# Reading a minibinder interface through its substitutions

The target is a helix-turn-helix type 11 domain-containing protein from Sphingobacteriia.

Target sequence: MVSANAHGISKFNGCQMKLLEQIERINRLHELIKHRRTGTPSQLAQRLNLSTSMVYKLIDELKLREAPIVYSRQMGTYFYSRSFQMKISIDFKTLTEEEMQG

Starting binder: NPLSRARFARRMIADIAPDLPRGIREQLAIDMTVEDERGERTETATFVPYWDPNDPNRVIIEELPQ

This is the structural model for those sequences.
Amino acid sequence: MVSANAHGISKFNGCQMKLLEQIERINRLHELIKHRRTGTPSQLAQRLNLSTSMVYKLIDELKLREAPIVYSRQMGTYFYSRSFQMKISIDFKTLTEEEMQG
Amino acid sequence: NPLSRARFARRMIADIAPDLPRGIREQLAIDMTVEDERGERTETATFVPYWDPNDPNRVIIEELPQ
């Protein structure tokens, strides 16, 4: 579950927003692979607004999570070779003074 | 392998480390749910990133035990 407490002024909120953006990008990558709509690595990078190098890094990280990712040169897309569903979420809790002392 | 998910999450936090506020600590609980032929499973990793009080340019990313 994503917890949104953006008041726009806090530096903490900006940090939260950047983490949420990274998570959303990874969840979007998963959906593109699942539906066989990534395109080539270069096209995928363009769609995600990332470098091609970062795309390769994200693919490798998902493979470390046992995602069964395969690339088809014929179809020009990544896809899952077996059923695979994933979702990443994050929850934030600002610590109180007592919790910080602990 | 102790938490390839934890490495994944730790990288995400490290990438935003310059934007961490000083003097405030936040607990970040990251859940990853996977469903495949072995069934559905959720793995949680919890972190508390903060600026090192002894090095003003260093962020410490502390992982809480599960």

Every structure here is a prediction, and every verdict on binding is computed from those structures rather than measured.

## 1. F8K+R11S+E26L+R41I

Problem: Binder helix residue F8 rests against target I26, E61 and I88, while strand residue E26 hydrogen-bonds to target Q16. Binder R11 and R41 form salt bridges with target E61 and E66. What if all four change?

Solution: Predicted affinity is much lower. K8 pairs with target E61, but both original bridges, the hydrogen bond and the ring's hydrophobic contacts disappear. Any of these losses could contribute.

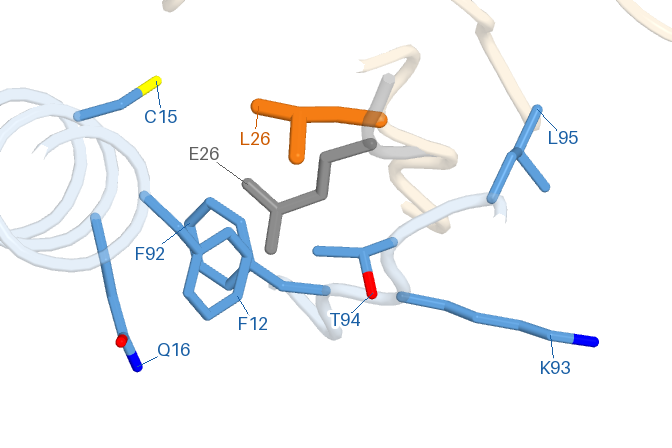
E26L near target F12, Q16 and T94, with the old side chain gray, the new one orange and target residues blue. Each close-up shows one of several predicted models, with close polar atoms joined by dashes; the description keeps to bonds found in a majority of the models.

## 2. D15Y+E35P

Problem: Binder helix residue D15 grazes target Q22, and strand residue E35 shares a backbone hydrogen bond with target Q85. How do tyrosine and proline fare?

Solution: This candidate has far lower predicted affinity and cannot be placed reliably. Proline lacks the backbone NH used in strand pairing, making it a plausible cause.

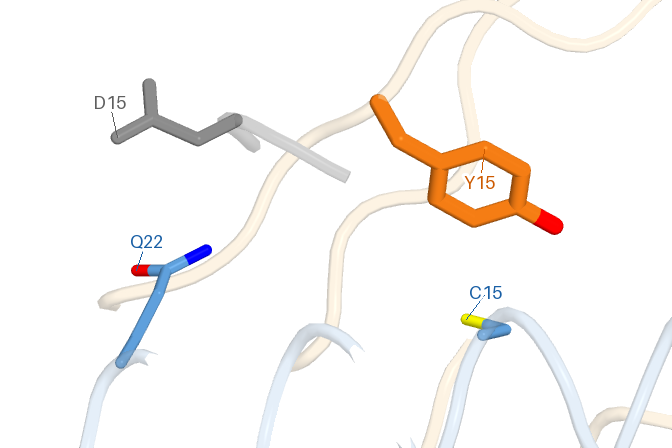
D15Y, overlaid on the parent's pose, near target C15 and Q22.

## 3. R5E+E35L

Problem: Binder helix residue R5 lies against the similarly charged target R65. What follows from reversing its charge while replacing E35, opposite target Q85, with leucine?

Solution: The result is much lower predicted affinity. E5 gains a salt bridge to target R65 and L35 keeps its backbone bond, so local contacts offer no explanation. Hydrogen bonds lost elsewhere, to target Q22 and L95, may matter.

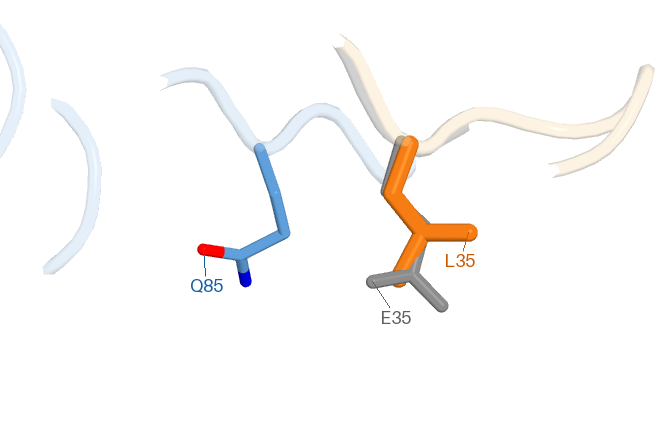
E35L beside target Q85.

## 4. F8S+M32F

Problem: Binder F8 and strand residue M32 both touch target I88, and M32 also meets target R65 and M86. Can the aromatic ring move from helix to strand?

Solution: Predicted affinity is lower. S8 hydrogen-bonds to target R65 but leaves the hydrophobic patch, and F32 loses target M86. The new ring apparently cannot replace the old.

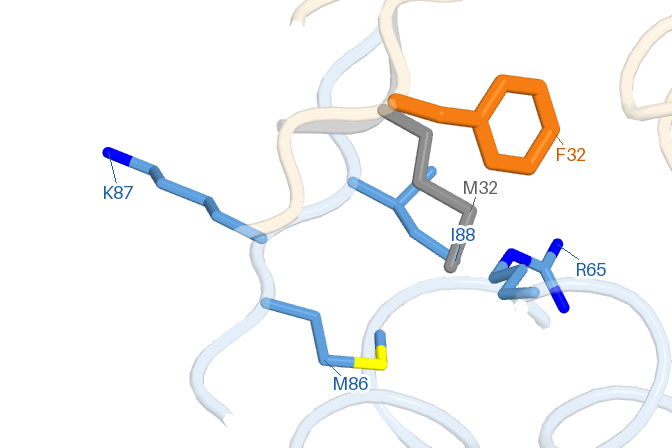
M32F among target R65, M86 and I88.

## 5. M12R+I13V

Problem: In the binder helix, M12 contacts target Q22 and I23, while I13 skims target L19. What do arginine and valine do here?

Solution: Predicted affinity ends up far lower, with no dependable binding geometry. Arginine probably brings charge into a hydrophobic spot, though its effect is not isolated.

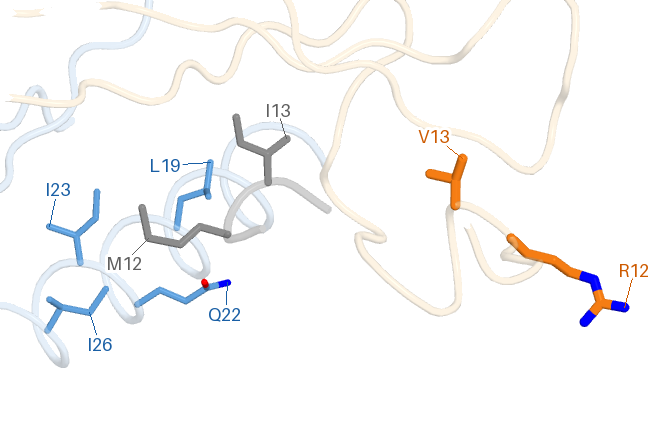
M12R+I13V, overlaid on the parent's pose, near target L19, Q22, I23 and I26.

## 6. L28V+D31T

Problem: On the binder strand, L28 touches target F92 and D31 pairs with the backbone of target S89. How do beta-branched side chains compare?

Solution: Predicted affinity is higher, and this becomes the parent sequence. V28 reaches both target I90 and F92, while T31 keeps the pairing. Valine and threonine favor extended backbones, which may steady the strand.

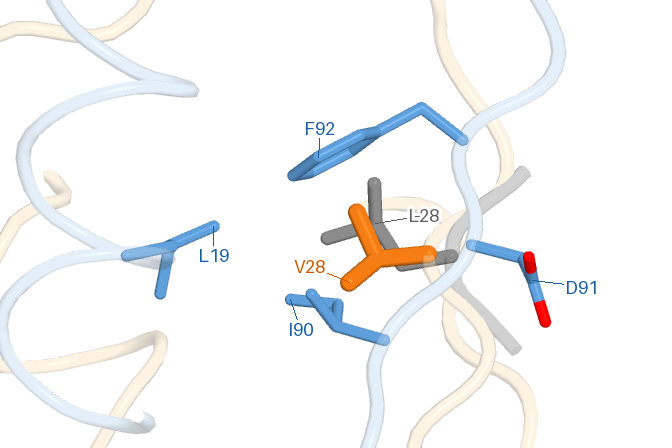
L28V near target L19, I90 and F92.

## 7. F8W+L20F+R25M+E35P

Problem: Binder F8 meets target I26, E61 and I88, loop residues L20 and R25 touch target C15 and L95 respectively, and E35 pairs with target Q85. What does replacing them do?

Solution: It gives much lower predicted affinity. W8 and F20 retain their partners and M25 keeps its backbone bond, but P35 loses the bond to target Q85. A frayed strand end is one possible reason.

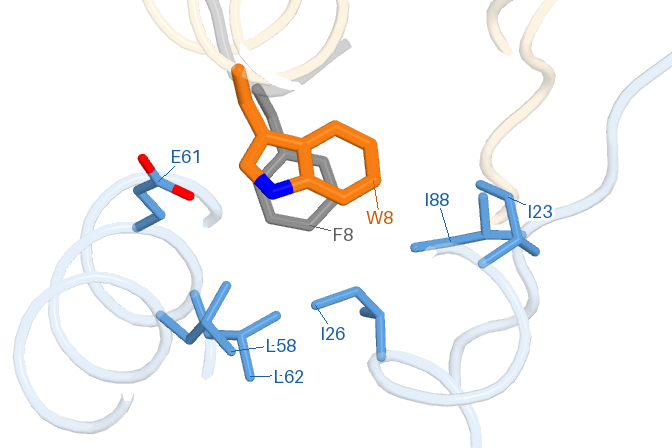
F8W among target I26, E61 and I88.

## 8. R38E+R41N

Problem: Binder R38, in a loop, and R41, on the second strand, both form salt bridges with target E66. What happens without their positive charges?

Solution: Predicted affinity is far lower. Neither replacement holds a target contact, and E38 might repel target E66. Broken bridges need not be the whole explanation, since contacts also shift elsewhere.

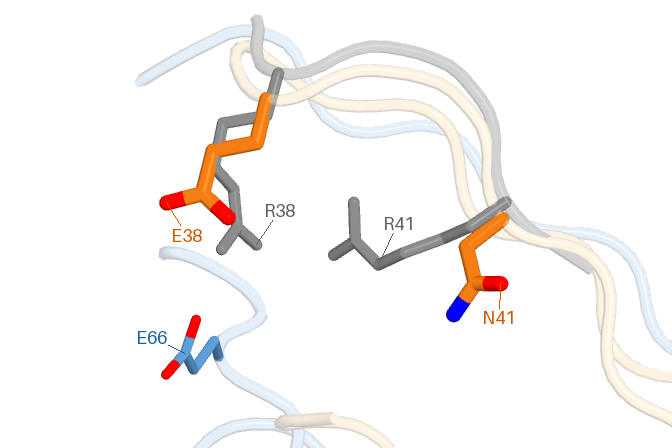
R38E+R41N near target E66.

## 9. S4E+R25F+I30T+T31K

Problem: Binder loop residue S4 brushes target L64 and R65, and R25 contacts target L95 and M100. Along the strand, I30 meets target I90 and T31 pairs with target S89. How does this combination fare?

Solution: Much lower predicted affinity comes with an uncertain pose. Making position 30 polar may weaken hydrophobic packing, but there are no reliable contacts to confirm it.

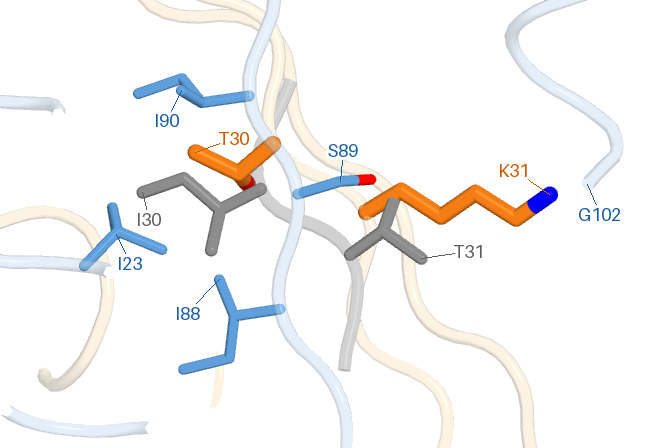
I30T+T31K near target I88, S89 and I90.

## 10. M12I+I13L+D15G+E26T

Problem: Binder M12 touches target Q22, I23 and I26, while I13 and D15 make only glancing contacts. Binder E26 hydrogen-bonds to target Q16 and T94. What is the combined effect?

Solution: The candidate's predicted affinity is lower. L13 settles against target L19, but I12 loses target Q22 and T26 trades both hydrogen bonds for contact with target F92. Those losses may matter, and glycine could loosen the helix.

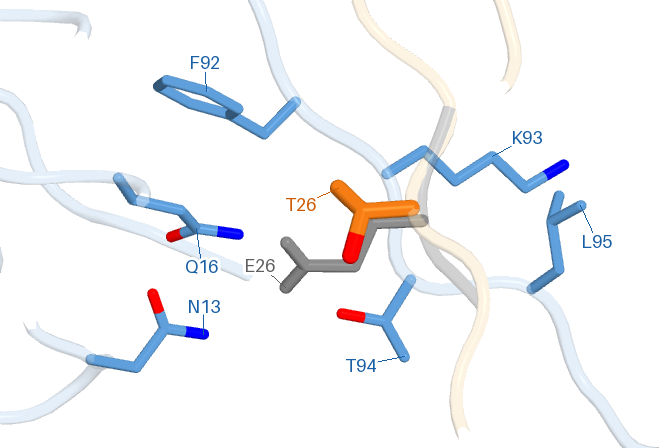
E26T near target Q16, F92 and T94.

## 11. M12I+D15A+I16A+R38D

Problem: Binder M12 and D15 sit by target Q22, helix residue I16 touches target C15, K18 and L19, and R38 pairs with target E66. What changes with these four substitutions?

Solution: Predicted affinity is about level, and the parent sequence stays. I12 keeps target I23 and I26, A16 keeps only target L19, and D38 disengages. The bridge from position 38 seems dispensable here, unless helix-friendly alanines offset its loss.

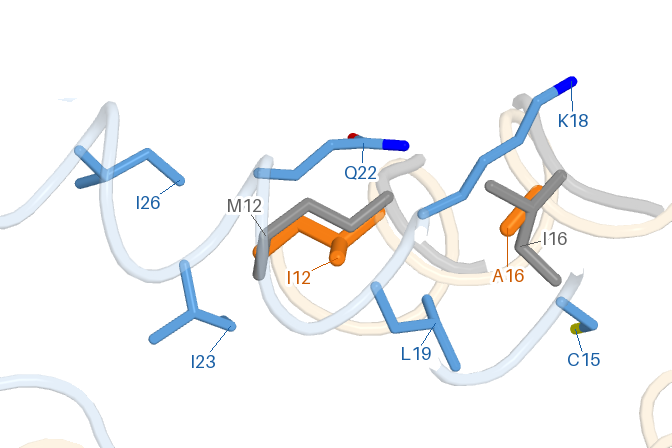
M12I+I16A near target L19, Q22, I23 and I26.

## 12. I13F+D15H+P21K+Q27W

Problem: Binder I13, D15 and loop residue P21 scarcely reach the target, whereas strand residue Q27 lies against target K93 and L95. What do larger side chains bring?

Solution: They bring far lower predicted affinity. The first three gain no firm contact, and W27 loses target L95. Several helix contacts also vanish, suggesting that the bulk disturbs the fit.

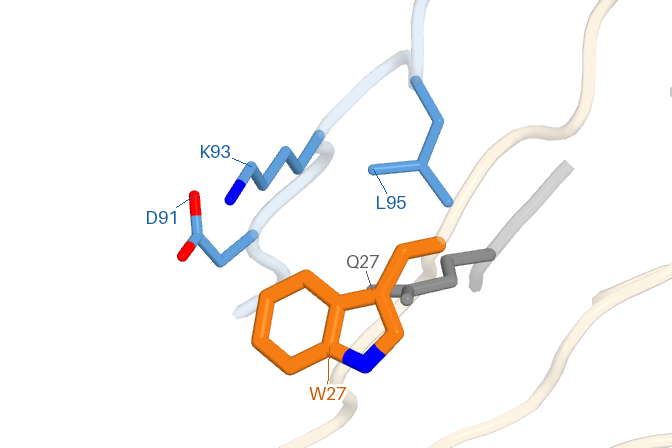
Q27W near target D91, K93 and L95.

## 13. M12L+I16A

Problem: Binder M12 contacts target Q22, I23 and I26, and I16 contacts target C15, K18 and L19. How do leucine and alanine compare?

Solution: Higher predicted affinity makes this the new parent sequence. L12 keeps target Q22 and I26, A16 keeps all its partners, and binder D19 gains a backbone hydrogen bond to target C15. Together the substitutions may let the helix sit closer.

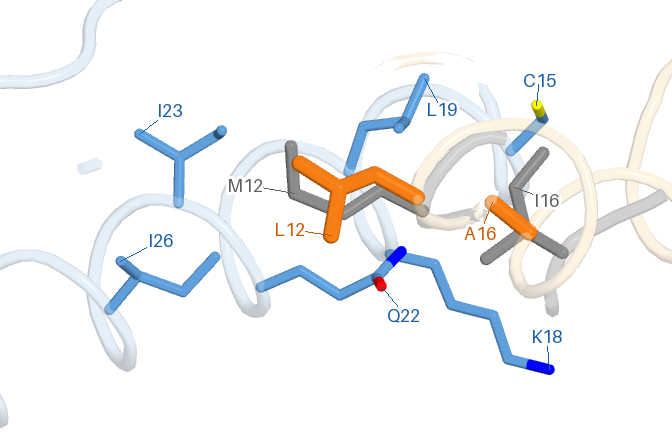
M12L+I16A among target C15, K18, L19, Q22 and I26.

## 14. S4D+A16Q

Problem: Binder S4 lightly touches target L64 and R65, while A16 nestles against target C15, K18 and L19. What if both become larger and more polar?

Solution: Predicted affinity comes out lower. D4 gains a hydrogen bond to target R65, but binder Q16 loses target C15 and L12 loses target Q22. Glutamine may push the helix outward.

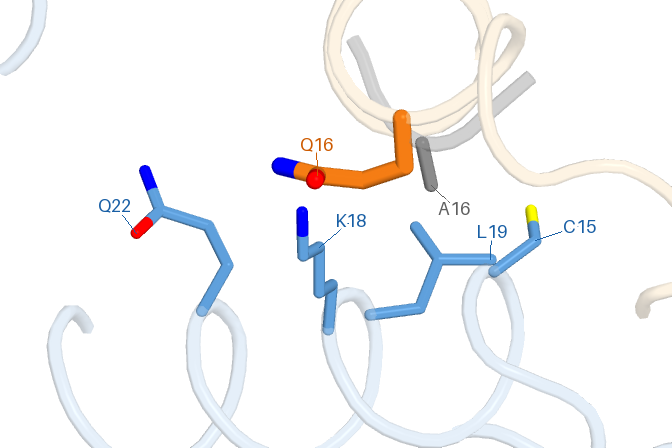
A16Q near target C15, K18, L19 and Q22.

## 15. S4Y+D19E

Problem: Binder S4 grazes target L64, and D19, ending the helix, touches target G14 and C15 and forms a salt bridge with target K18. Does extra reach matter?

Solution: Predicted affinity hardly moves, so neither substitution is kept. Y4 leans on target L64, while E19 retains its backbone bond but loses the bridge. The effects may cancel, or both may be small.

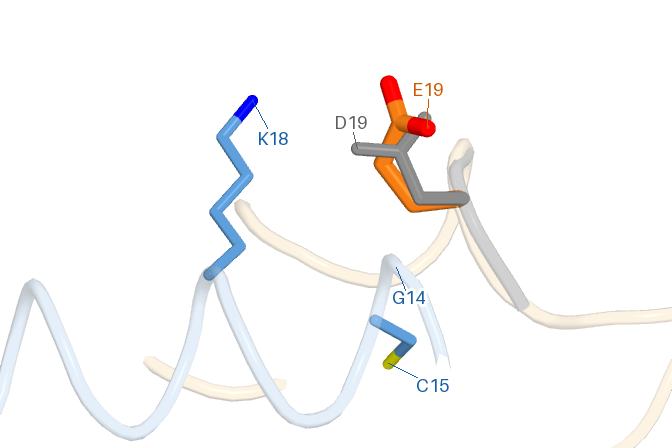
D19E beside target G14, C15 and K18.

## 16. R5L+Q27E+A29T+R41K

Problem: Binder R5 touches target R65, Q27 and A29 pair with the backbones of target K93 and D91, and R41 bridges to target E66. How does this candidate compare?

Solution: Its predicted affinity is higher, and all four substitutions carry forward. L5 still touches target R65, E27 adds target L95, T29 preserves the pairing, and binder L3 engages target E61 and L64. Reduced repulsion near target R65 and threonine's strand preference may outweigh the bridge that K41 loses.

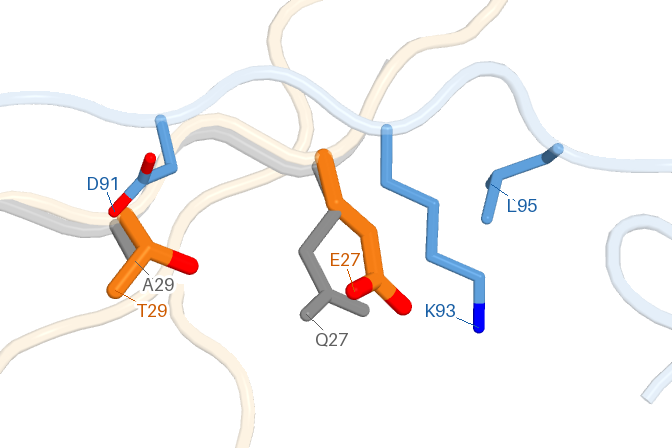
Q27E+A29T opposite target D91, K93 and L95.

## 17. P2F+E27D

Problem: Binder P2, in the opening loop, skims target L64, and E27 rests against target K93 and L95. What comes of enlarging one and shortening the other?

Solution: Predicted affinity is essentially unchanged, leaving the parent sequence in place. F2 reaches target E66, while D27 keeps its backbone bond but loses its packing, possibly an even trade.

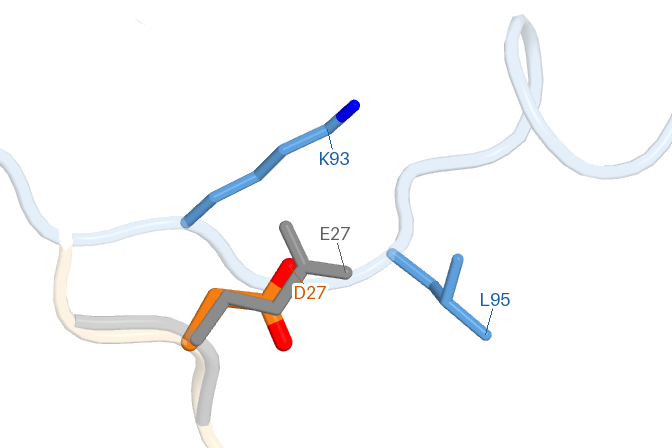
E27D beside target K93 and L95.

## What this target wants

Candidate 16 is the best overall, with much higher predicted affinity than the start. It carries R5L+M12L+I16A+Q27E+L28V+A29T+D31T+R41K.

Final sequence: NPLSLARFARRLIADAAPDLPRGIREEVTITMTVEDERGEKTETATFVPYWDPNDPNRVIIEELPQ

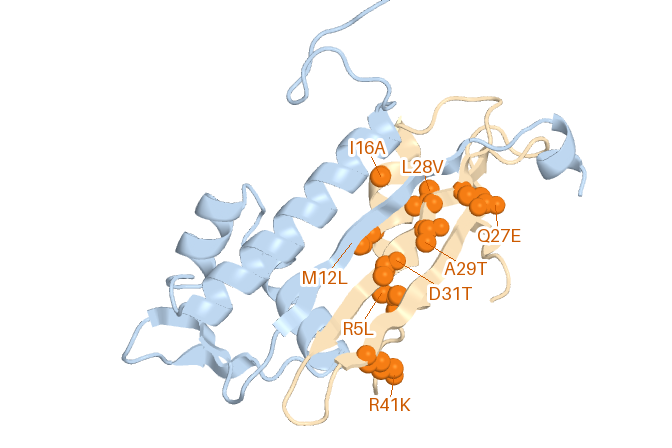
The final complex, with the target pale blue, the binder pale orange and side chains that differ from the start as orange spheres.

The predictions favor a binder strand whose positions 27, 29, 31, 33 and 35 pair with the target backbone from K93 to Q85. Threonine appears to suit 29 and 31. Between them, hydrophobic side chains at 28, 30, 32 and 34 cover target F92, I90, I88, M86 and F84, while binder E26 hydrogen-bonds to target Q16.

On the binder helix, they favor phenylalanine at 8 and leucine at 12 against target I26, an uncharged leucine at 5 beside target R65, and a small alanine at 16. Binder R11 and D19 supply opposite charges to target E61 and K18.

Candidates with lower predicted affinity suggest avoiding proline at 35, polar or charged residues at 8, 12 and 30, and the loss of glutamate at 26. Because every substitution arrives with others, these preferences for individual positions remain inferences.